Scientist: The starting design is an antibody Fv against a bacterial DUF1653 domain-containing protein.

Target: MTEPTPAPATPPAPPEPGIYRHFKGALYEVVGTGRHSETEEPLVFYRKLYDDYSFWVRPLADFVAHVTRGEHDGPRFTRLH

Starting design: VH: QVQLVQSGAEVKKPGSSVKVSCKASGGIFRYLQLSWVRQAPGQGLEWMGWIHPLARLENYAQKFQGRVIITADESSNTAYMELNSLKSEDTAVYYCAKRGGLSTSKSSGQGPENFGIWGQGTMVTVSS VL: DIVLTQTPLSLPVSLGDQASISCRSSQSVLYEDGYNALHWYLQKPGQSPKLLIYKASNRASGVPDRFSGSGSGTDFTLKISRVEAEDLGVYFCSQDVNFTTRTFGAGTKLELK

Co-folded model of the target and the binder:
Amino acid sequence: MTEPTPAPATPPAPPEPGIYRHFKGALYEVVGTGRHSETEEPLVFYRKLYDDYSFWVRPLADFVAHVTRGEHDGPRFTRLH
Amino acid sequence: QVQLVQSGAEVKKPGSSVKVSCKASGGIFRYLQLSWVRQAPGQGLEWMGWIHPLARLENYAQKFQGRVIITADESSNTAYMELNSLKSEDTAVYYCAKRGGLSTSKSSGQGPENFGIWGQGTMVTVSS
Amino acid sequence: DIVLTQTPLSLPVSLGDQASISCRSSQSVLYEDGYNALHWYLQKPGQSPKLLIYKASNRASGVPDRFSGSGSGTDFTLKISRVEAEDLGVYFCSQDVNFTTRTFGAGTKLELK
């Protein structure tokens, strides 16, 4: 009998498209998620809702991460709608 | 280039409400983050709130919370500020102002001239 | 709220003088993207405020190069190398660092002595 393989860690759920606030207050629109074509790393595609309104990408795990900085202790990005 | 044109002066009695309009031309209206700022005679600038039509989000200064309503109508490219329960202390010039940033209009709104655009102001006088 | 303190509140000058106006914030206005969310406006009597300097040091379109802004974090300065008659009025600094609120300095009146 072989030992059972450990269950894989549950990947973080993709963020829903919508309007988000970064914990420092800036506004973003999450457009969707995807994978890096070579590494398959999951990525979040989002857009600044200020200044140049440029598009940005961030690893999904980093986008949904919990952050402790200064007095903030909570999500990096919070969905507003 | 983006321009903001406001409605005309108003004289109001205490306890009434006023609704000031701010019509935008140039650029893409839903990209315009618009603030309302007032200036009492001989005094400094006081921020009242902003609206971000693309984000469908508003925010109000604590002083005005519960008395001010800021809205936007994309079909007419017009933002509105309604101030309720007027007092004599609300006598001021009311401005709408665009936050600086890129316009999508290449020839009329390109570059830094799209930063800090203000309407001409609307005098609201509250007197008994 | 982030408090902006301008000094001086009144600045009498002769035409051709150099002028310097300070704005100090109670908290850093350095934004996550590395820019300072601090802006300078000029208001002439009976007119709306007009943007002069955005993001601490960038001149708005049509603003002469005799205007310059400097500073970072909490201390900011607006300088006019040679004051002209069209430069008279009230100068305000403003911040919008976190998109939740905006605040303004009390203003500096640049006037002929």
């Amino acid at each position: 009998m072989t030992e059972p393989t450990p269950a894989p860690a549950t990947p973080p759920a993709p963020p829903e498209p919508g309007i988000y606030r970064h914990f420092k207050g800036a506004l973003y629109e999450v457009v969707g998620t995807g994978r890096h074509s070579e590494t398959e790393e999951p990525l979040v595609f989002y857009r600044k809702l200020y200044d140049d309104y440029s598009f940005w990408v961030r690893p999904l795990a980093d986008f949904v991460a919990h952050v402790t900085r200064g007095e903030h202790d909570g999500p990096r990005f919070t969905r507003l709608h | 280039q983006v321009q903001l044109v406001q409605s005309g002066a108003e004289v109001k009695k205490p306890g009434s409400s006023v609704k000031v309009s701010c019509k935008a031309s140039g650029g893409i209206f839903r990209y315009l983050q618009l603030s309302w700022v007032r200036q009492a005679p001989g005094q400094g600038l006081e921020w009242m709130g902003w609206i971000h039509p693309l984000a469908r989000l508003e925010n109000y200064a604590q002083k005005f919370q519960g008395r001010v309503i800021i809205t936007a109508d994309e079909s007419s490219n017009t933002a509105y500020m309604e101030l309720n329960s007027l007092k004599s202390e609300d006598t001021a010039v009311y401005y709408c102002a665009k936050r600086g940033g890129l316009s999508t209009s290449k020839s009329s709104g390109q570059g830094p001239e799209n930063f800090g655009i203000w309407g001409q102001g609307t005098m609201v006088t509250v007197s008994s | 709220d982030i408090v902006l303190t301008q000094t001086p509140l009144s600045l009498p000058v002769s035409l051709g003088d150099q002028a310097s106006i300070s704005c100090r914030s109670s908290q850093s206005v350095l934004y996550e993207d590395g820019y300072n969310a601090l802006h300078w406006y000029l208001q002439k009597p009976g007119q709306s405020p007009k943007l002069l300097i955005y993001k601490a040091s960038n001149r708005a379109s049509g603003v002469p190069d005799r205007f310059s802004g400097s500073g970072s974090g909490t201390d900011f300065t607006l300088k006019i190398s040679r004051v002209e008659a069209e430069d008279l009025g009230v100068y305000f600094c403003s911040q919008d660092v976190n998109f939740t609120t905006r605040t303004f300095g009390a203003g500096t009146k640049l006037e002929l002595k």

How does it sit?

Colleague: Structures and binding changes here are computed predictions, not measurements. H: and L: mark the binder's heavy and light chains, each numbered sequentially; target residues have no prefix.

H:Tyr31 and H:His52 meet Tyr53, while H:His52 and H:Leu54 cover Leu49. H:Leu57 rests against Leu27 and Leu80, and H:Leu102 reaches Asp51 and Asp52. The light chain contacts Lys24, Ala26, Tyr50 and Asp51. This design is the template until a better mutant replaces it.

Scientist: Were it to carry L:p.Tyr31Gly and L:p.Asn98Asp, how would it fare?

Colleague: L:Tyr31 lies against Ala26 and Tyr50 and hydrogen-bonds to the Ala26 backbone; L:Asn98 grazes Lys24 through Ala26. The mutant is predicted to fare worse. Glycine holds no steady contact, aspartate only brushes Lys24, and hydrogen bonds to Asp51 disappear elsewhere. Losing the ring may loosen this edge, though either swap could contribute.

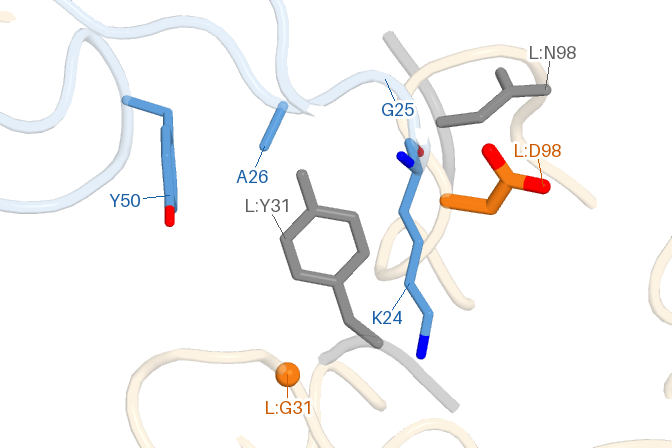
L:p.Tyr31Gly and L:p.Asn98Asp near Lys24, Gly25, Ala26 and Tyr50, with old side chains gray, new ones orange and target residues blue. Each close-up shows one of several predicted models, with close polar atoms joined by dashes; the discussion ignores those that don't recur across predictions.

Scientist: Is a mutant with H:p.Ala55Arg and L:p.Phe99Val tighter or looser?

Colleague: The H:Ala55 backbone hydrogen-bonds to His81, and L:Phe99 leans on Ala26 and Tyr50. Far looser, the prediction says. No reliable placement emerges, so new contacts are unknown. Crowding by arginine or loss of aromatic packing could be responsible.

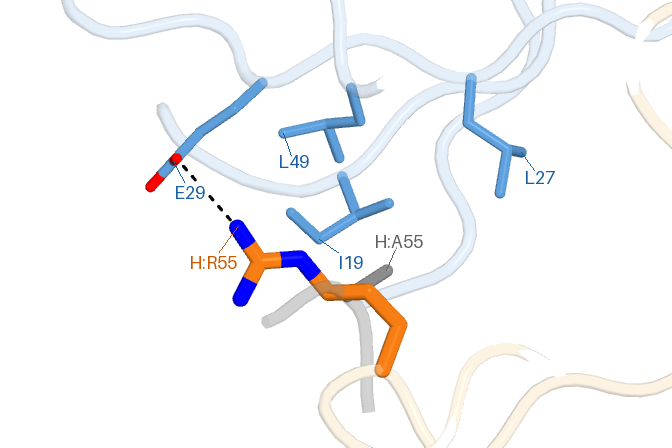
H:p.Ala55Arg with Ile19, Leu27, Glu29 and Leu49.

Scientist: Are H:p.His52Thr and H:p.Arg99Glu worth making?

Colleague: H:His52 nestles against Leu49 and Tyr53, hydrogen-bonding to Tyr53 and the Leu49 backbone; H:Arg99 skims Tyr50 and Asp51. Probably not, as binding is predicted to fall. Threonine hardly reaches Tyr53, glutamate has no stable partner, and surrounding hydrogen bonds rearrange. Threonine may be too short to bridge the residues histidine does.

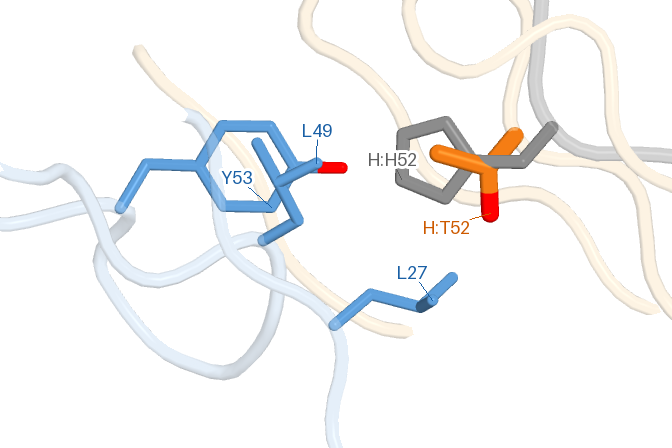
H:p.His52Thr with Leu27, Leu49 and Tyr53.

Scientist: How do H:p.Ala55Phe and H:p.Leu102Ser change affinity?

Colleague: H:Ala55 has its backbone bond to His81; H:Leu102 touches Asp52 and pairs backbones with Asp51. Predicted affinity drops sharply, and the complex has no dependable arrangement. A bulky replacement for H:Ala55 is again suspect, but losing the leucine may matter too.

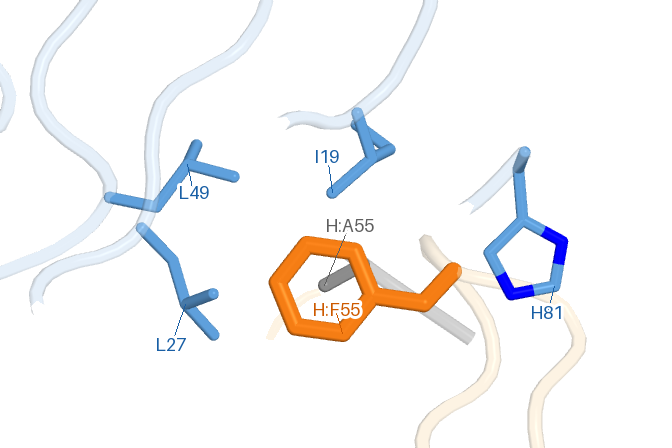
H:p.Ala55Phe with Ile19, Leu27, Leu49 and His81.

Scientist: Will a mutant with H:p.Tyr31Arg and H:p.Leu57Val bind worse?

Colleague: H:Tyr31 hydrogen-bonds to Arg47 and holds Tyr53 through packing and a backbone bond; H:Leu57 contacts Leu27 and Leu80. No, it is predicted to bind better, and it becomes the template. Arginine keeps the Tyr53 contacts and valine keeps both leucines. Yet arginine brings positive charge near Arg47, while hydrogen bonds to Asp51 and packing against Lys24 vanish elsewhere. The contacts don't explain this gain.

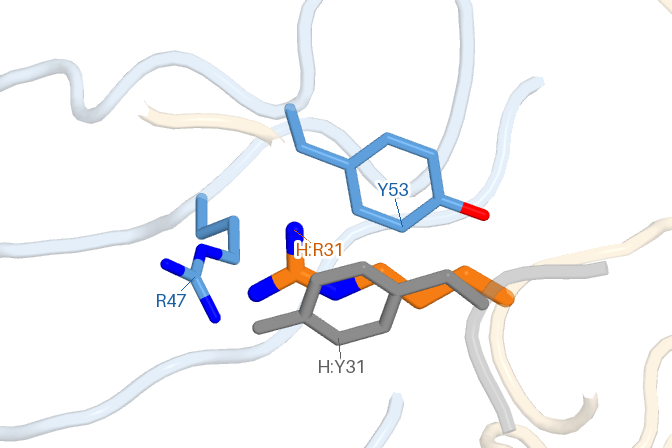
H:p.Tyr31Arg with Arg47 and Tyr53.

Scientist: Do H:p.Leu54Gln and H:p.Arg56Tyr leave affinity intact?

Colleague: H:Leu54 sits against Leu49, and the H:Arg56 backbone bonds to His81. No, computed affinity drops. Both contacts survive, and tyrosine adds packing against His81, so the cause is unclear. Glutamine may offer Leu49 a poorer hydrophobic surface.

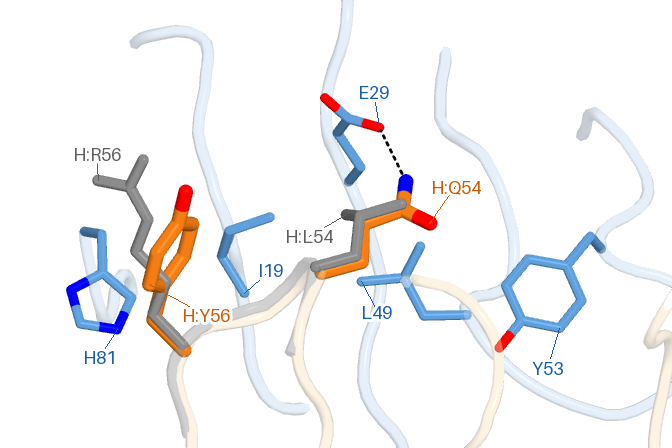
H:p.Leu54Gln and H:p.Arg56Tyr with Ile19, Glu29, Leu49, Tyr53 and His81.

Scientist: How would the template fare with H:p.Arg99Met and L:p.Tyr35Phe?

Colleague: Neither residue steadily touches the target now. The mutant is expected to be on par, so the template stays. Neither replacement engages, which suggests tolerance here, and a new salt bridge from L:Glu32 to Lys24 brings no evident benefit.

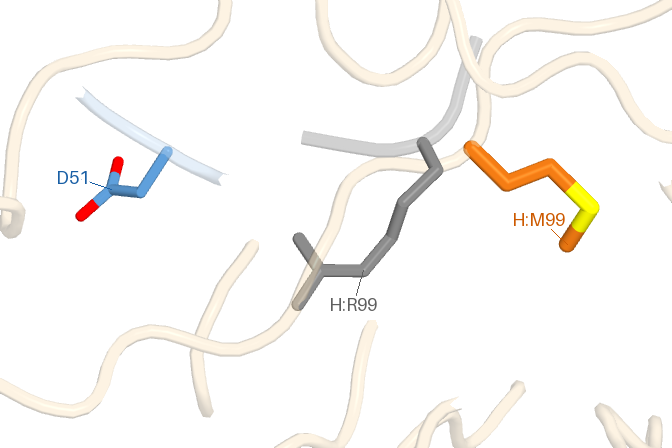
H:p.Arg99Met with Asp51.

Scientist: Tighter or looser with H:p.Ser108Asp and L:p.Phe99Pro?

Colleague: H:Ser108 brushes Asp52; L:Phe99 covers Gly25, Ala26 and Tyr50. Neither, as modelled affinity roughly matches the template. The binder shifts, with aspartate forming a salt bridge to Lys24 and a backbone bond to His22, and proline meeting Lys24 and Gly25. Nearby backbone bonds reach Arg58 and Tyr28, but H:Leu54 leaves Leu49. Gains and losses may cancel.

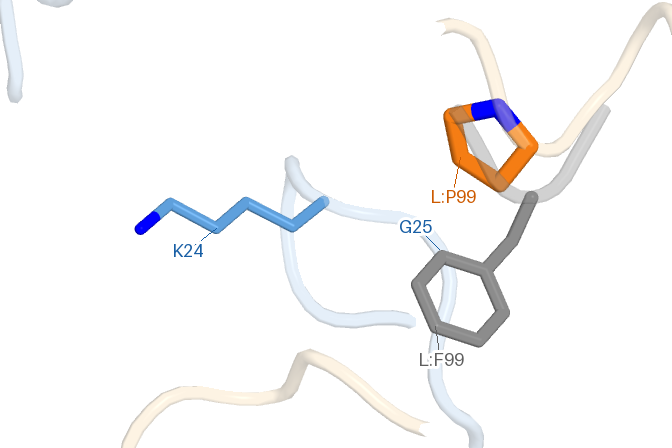
L:p.Phe99Pro with Lys24 and Gly25, the old binder overlaid on the new pose.

Scientist: Would H:p.Arg99Asp with H:p.Ser103Gln be worthwhile?

Colleague: H:Arg99 has no lasting contact, and H:Ser103 just reaches Asp51. Not for binding, where little change is expected. Aspartate stays unengaged and glutamine lies against Asp51. H:Ser107 also bonds to Asp51, and L:Glu32 pairs with Lys24. Such polar contacts may only repay the cost of displacing water.

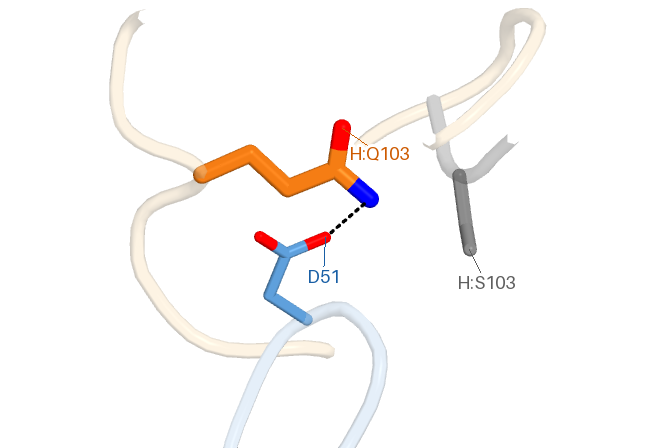
H:p.Ser103Gln with Asp51, the old binder overlaid on the new pose.

Scientist: What do H:p.Ala55His and H:p.Ser108Tyr do to affinity?

Colleague: H:Ala55 bonds to His81 through its backbone, and H:Ser108 grazes Asp52. They are predicted to lower it greatly, leaving no trustworthy pose. Arginine, phenylalanine and histidine in place of H:Ala55 all accompany large losses. That suggests limited room, although each comes with another swap.

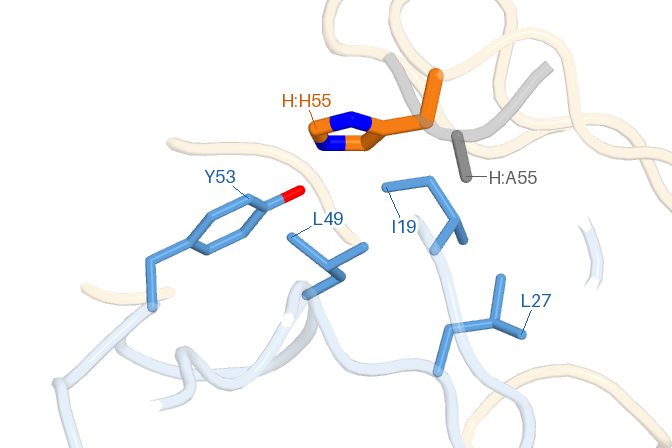
H:p.Ala55His with Ile19, Leu27, Leu49 and Tyr53.

Scientist: Is binding going to be worse with H:p.Ser103Leu and L:p.Phe99Tyr?

Colleague: H:Ser103 skims Asp51, while L:Phe99 rests on Gly25, Ala26 and Tyr50. No, it is predicted to be about equal. Leucine reaches Ala26, tyrosine trades Tyr50 for Leu27, and H:Thr104 hydrogen-bonds to Tyr50. The contacts seem to be redistributed without improving the fit.

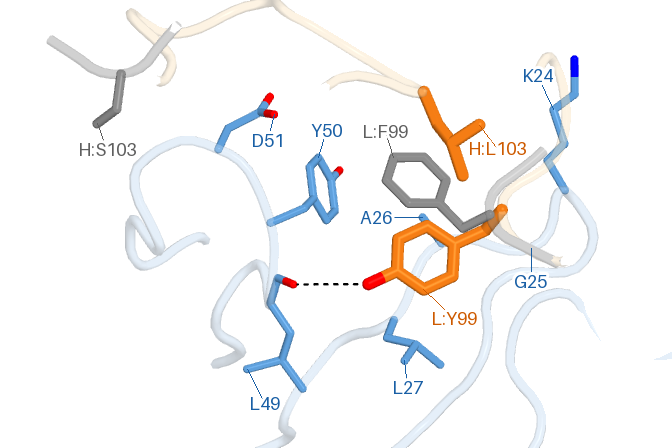
L:p.Phe99Tyr and H:p.Ser103Leu with Gly25, Ala26, Leu27, Tyr50 and Asp51.

Scientist: Does affinity stay intact with H:p.Ser105Lys and L:p.Glu32Asp?

Colleague: H:Ser105 has no steady partner, and L:Glu32 lightly touches His22 and Arg69. Yes, predicted affinity holds, and the template is unchanged. Lysine finds no partner either, while aspartate forms salt bridges with Lys24 and Arg69. Competition from water may limit their value.

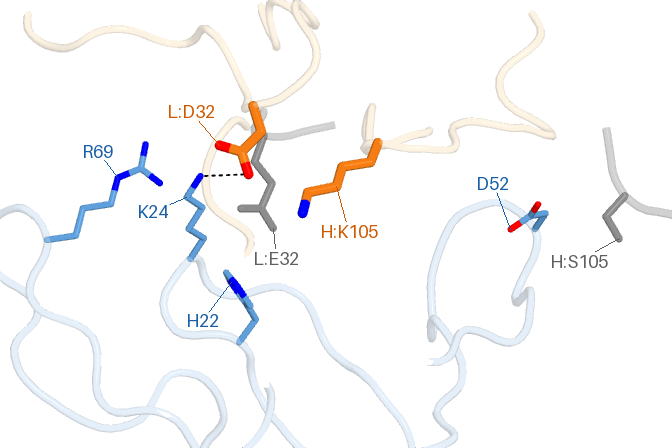
L:p.Glu32Asp and H:p.Ser105Lys with His22, Lys24, Asp52 and Arg69.

Scientist: If the binder carried H:p.Arg31Phe and L:p.Tyr35Asp, how would it compare?

Colleague: H:Arg31 holds Tyr53 and lies near Arg47; L:Tyr35 makes no stable contact. Likely worse, by the prediction. Phenylalanine keeps the Tyr53 contacts and aspartate stays unengaged. The binder moves, gaining an H:Arg99 salt bridge to Asp51 but parting H:Leu54 from Leu49. That shift may contribute, though a similar loss of Leu49 packing is tolerated in an earlier mutant.

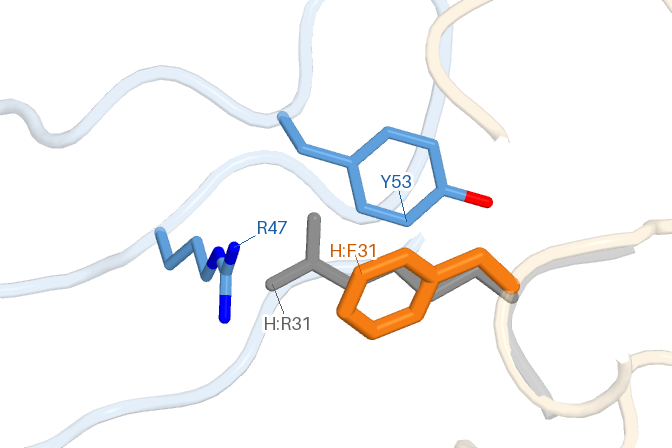
H:p.Arg31Phe with Arg47 and Tyr53.

Scientist: What about H:p.Leu54Tyr and H:p.Ser107Pro? Worth it?

Colleague: H:Leu54 contacts Leu49, and H:Ser107 has no firm hold on the target. Probably yes: a gain is predicted, and this mutant becomes the template. In a shifted pose, tyrosine keeps Leu49 and adds packing and a hydrogen bond to Glu29. Proline settles among Tyr28, Tyr46, Lys48 and Trp56. H:Ala55 gains Ile19 and H:Ser103 engages Lys48 and Asp51, while L:Phe99 releases Ala26 and Tyr50.

Proline's ring suits aromatic surfaces and may stiffen the loop, while tyrosine can serve both a hydrophobic and an acidic neighbor. Either swap, or both, could drive the gain.

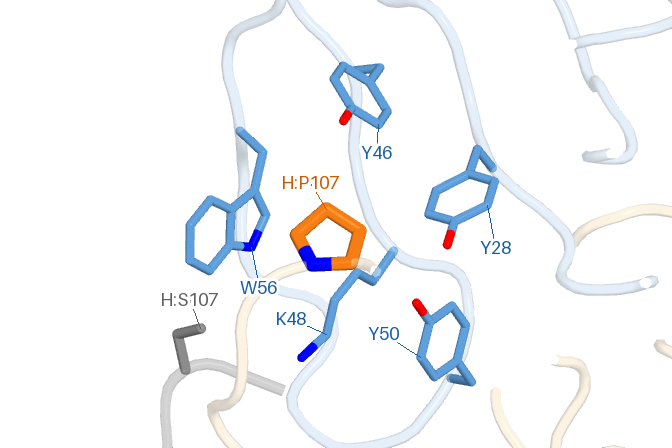
H:p.Ser107Pro with Tyr28, Tyr46, Lys48, Tyr50 and Trp56, the old binder overlaid on the new pose.

Scientist: How is affinity affected by H:p.Tyr54Asn and H:p.Ser103Glu?

Colleague: H:Tyr54 spans Glu29 and Leu49; H:Ser103 touches Asp51 and makes backbone bonds to Lys48 and Asp52. Computed affinity falls steeply. Asparagine scarcely reaches Leu49, glutamate retains only the Asp51 packing, and H:Ala55 loses Ile19. Removing the ring and placing an acid beside target aspartates could both hurt.

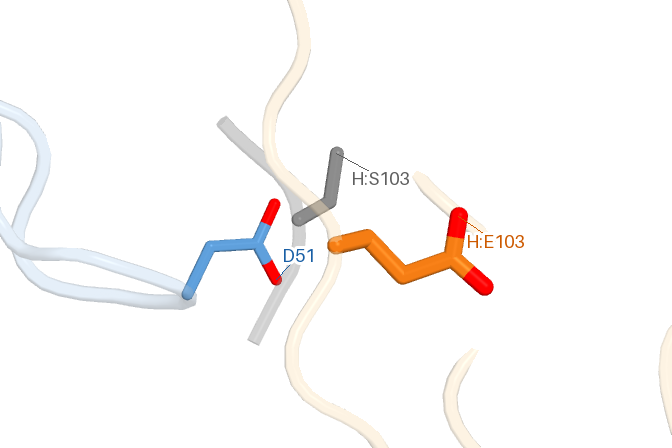
H:p.Ser103Glu with Asp51.

Scientist: Which design is best overall?

Colleague: The template carrying H:p.Tyr31Arg, H:p.Leu54Tyr, H:p.Leu57Val and H:p.Ser107Pro. It is predicted to bind far better than the start, with a confidently modelled interface.

Final design: VH: QVQLVQSGAEVKKPGSSVKVSCKASGGIFRRLQLSWVRQAPGQGLEWMGWIHPYARVENYAQKFQGRVIITADESSNTAYMELNSLKSEDTAVYYCAKRGGLSTSKPSGQGPENFGIWGQGTMVTVSS VL: DIVLTQTPLSLPVSLGDQASISCRSSQSVLYEDGYNALHWYLQKPGQSPKLLIYKASNRASGVPDRFSGSGSGTDFTLKISRVEAEDLGVYFCSQDVNFTTRTFGAGTKLELK

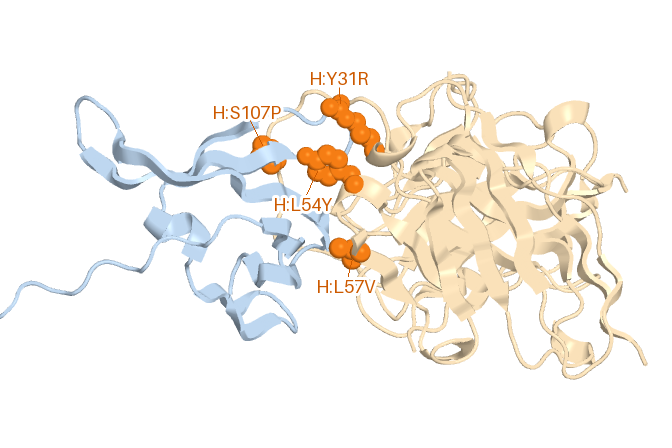
The final complex, with the target pale blue, the binder pale orange and side chains that differ from the start as orange spheres.

Scientist: So what does this target want from a binder?

Colleague: The predictions favor an interface led by the heavy chain. In its second binding loop, that means H:His52 bridging Leu49 and Tyr53, a hydrogen-bonding aromatic like H:Tyr54 between Leu49 and Glu29, a small H:Ala55, and a hydrophobic H:Val57 against Leu80. In the first loop, H:Arg31 holds Tyr53 despite nearby Arg47.

In the third loop, they favor compact, rigid H:Pro107 against the aromatic patch, with surrounding serines and glycines making backbone bonds to Lys24 through Ala26, Tyr28, Lys48, Asp51 and Asp52. On the light chain, they favor keeping the L:Tyr31 ring.

They argue against enlarging H:Ala55, shortening H:His52, or replacing H:Tyr54 with a polar amide, and extra salt bridges to Lys24 bring no clear reward. Because all swaps come in pairs, each single-position preference remains an inference.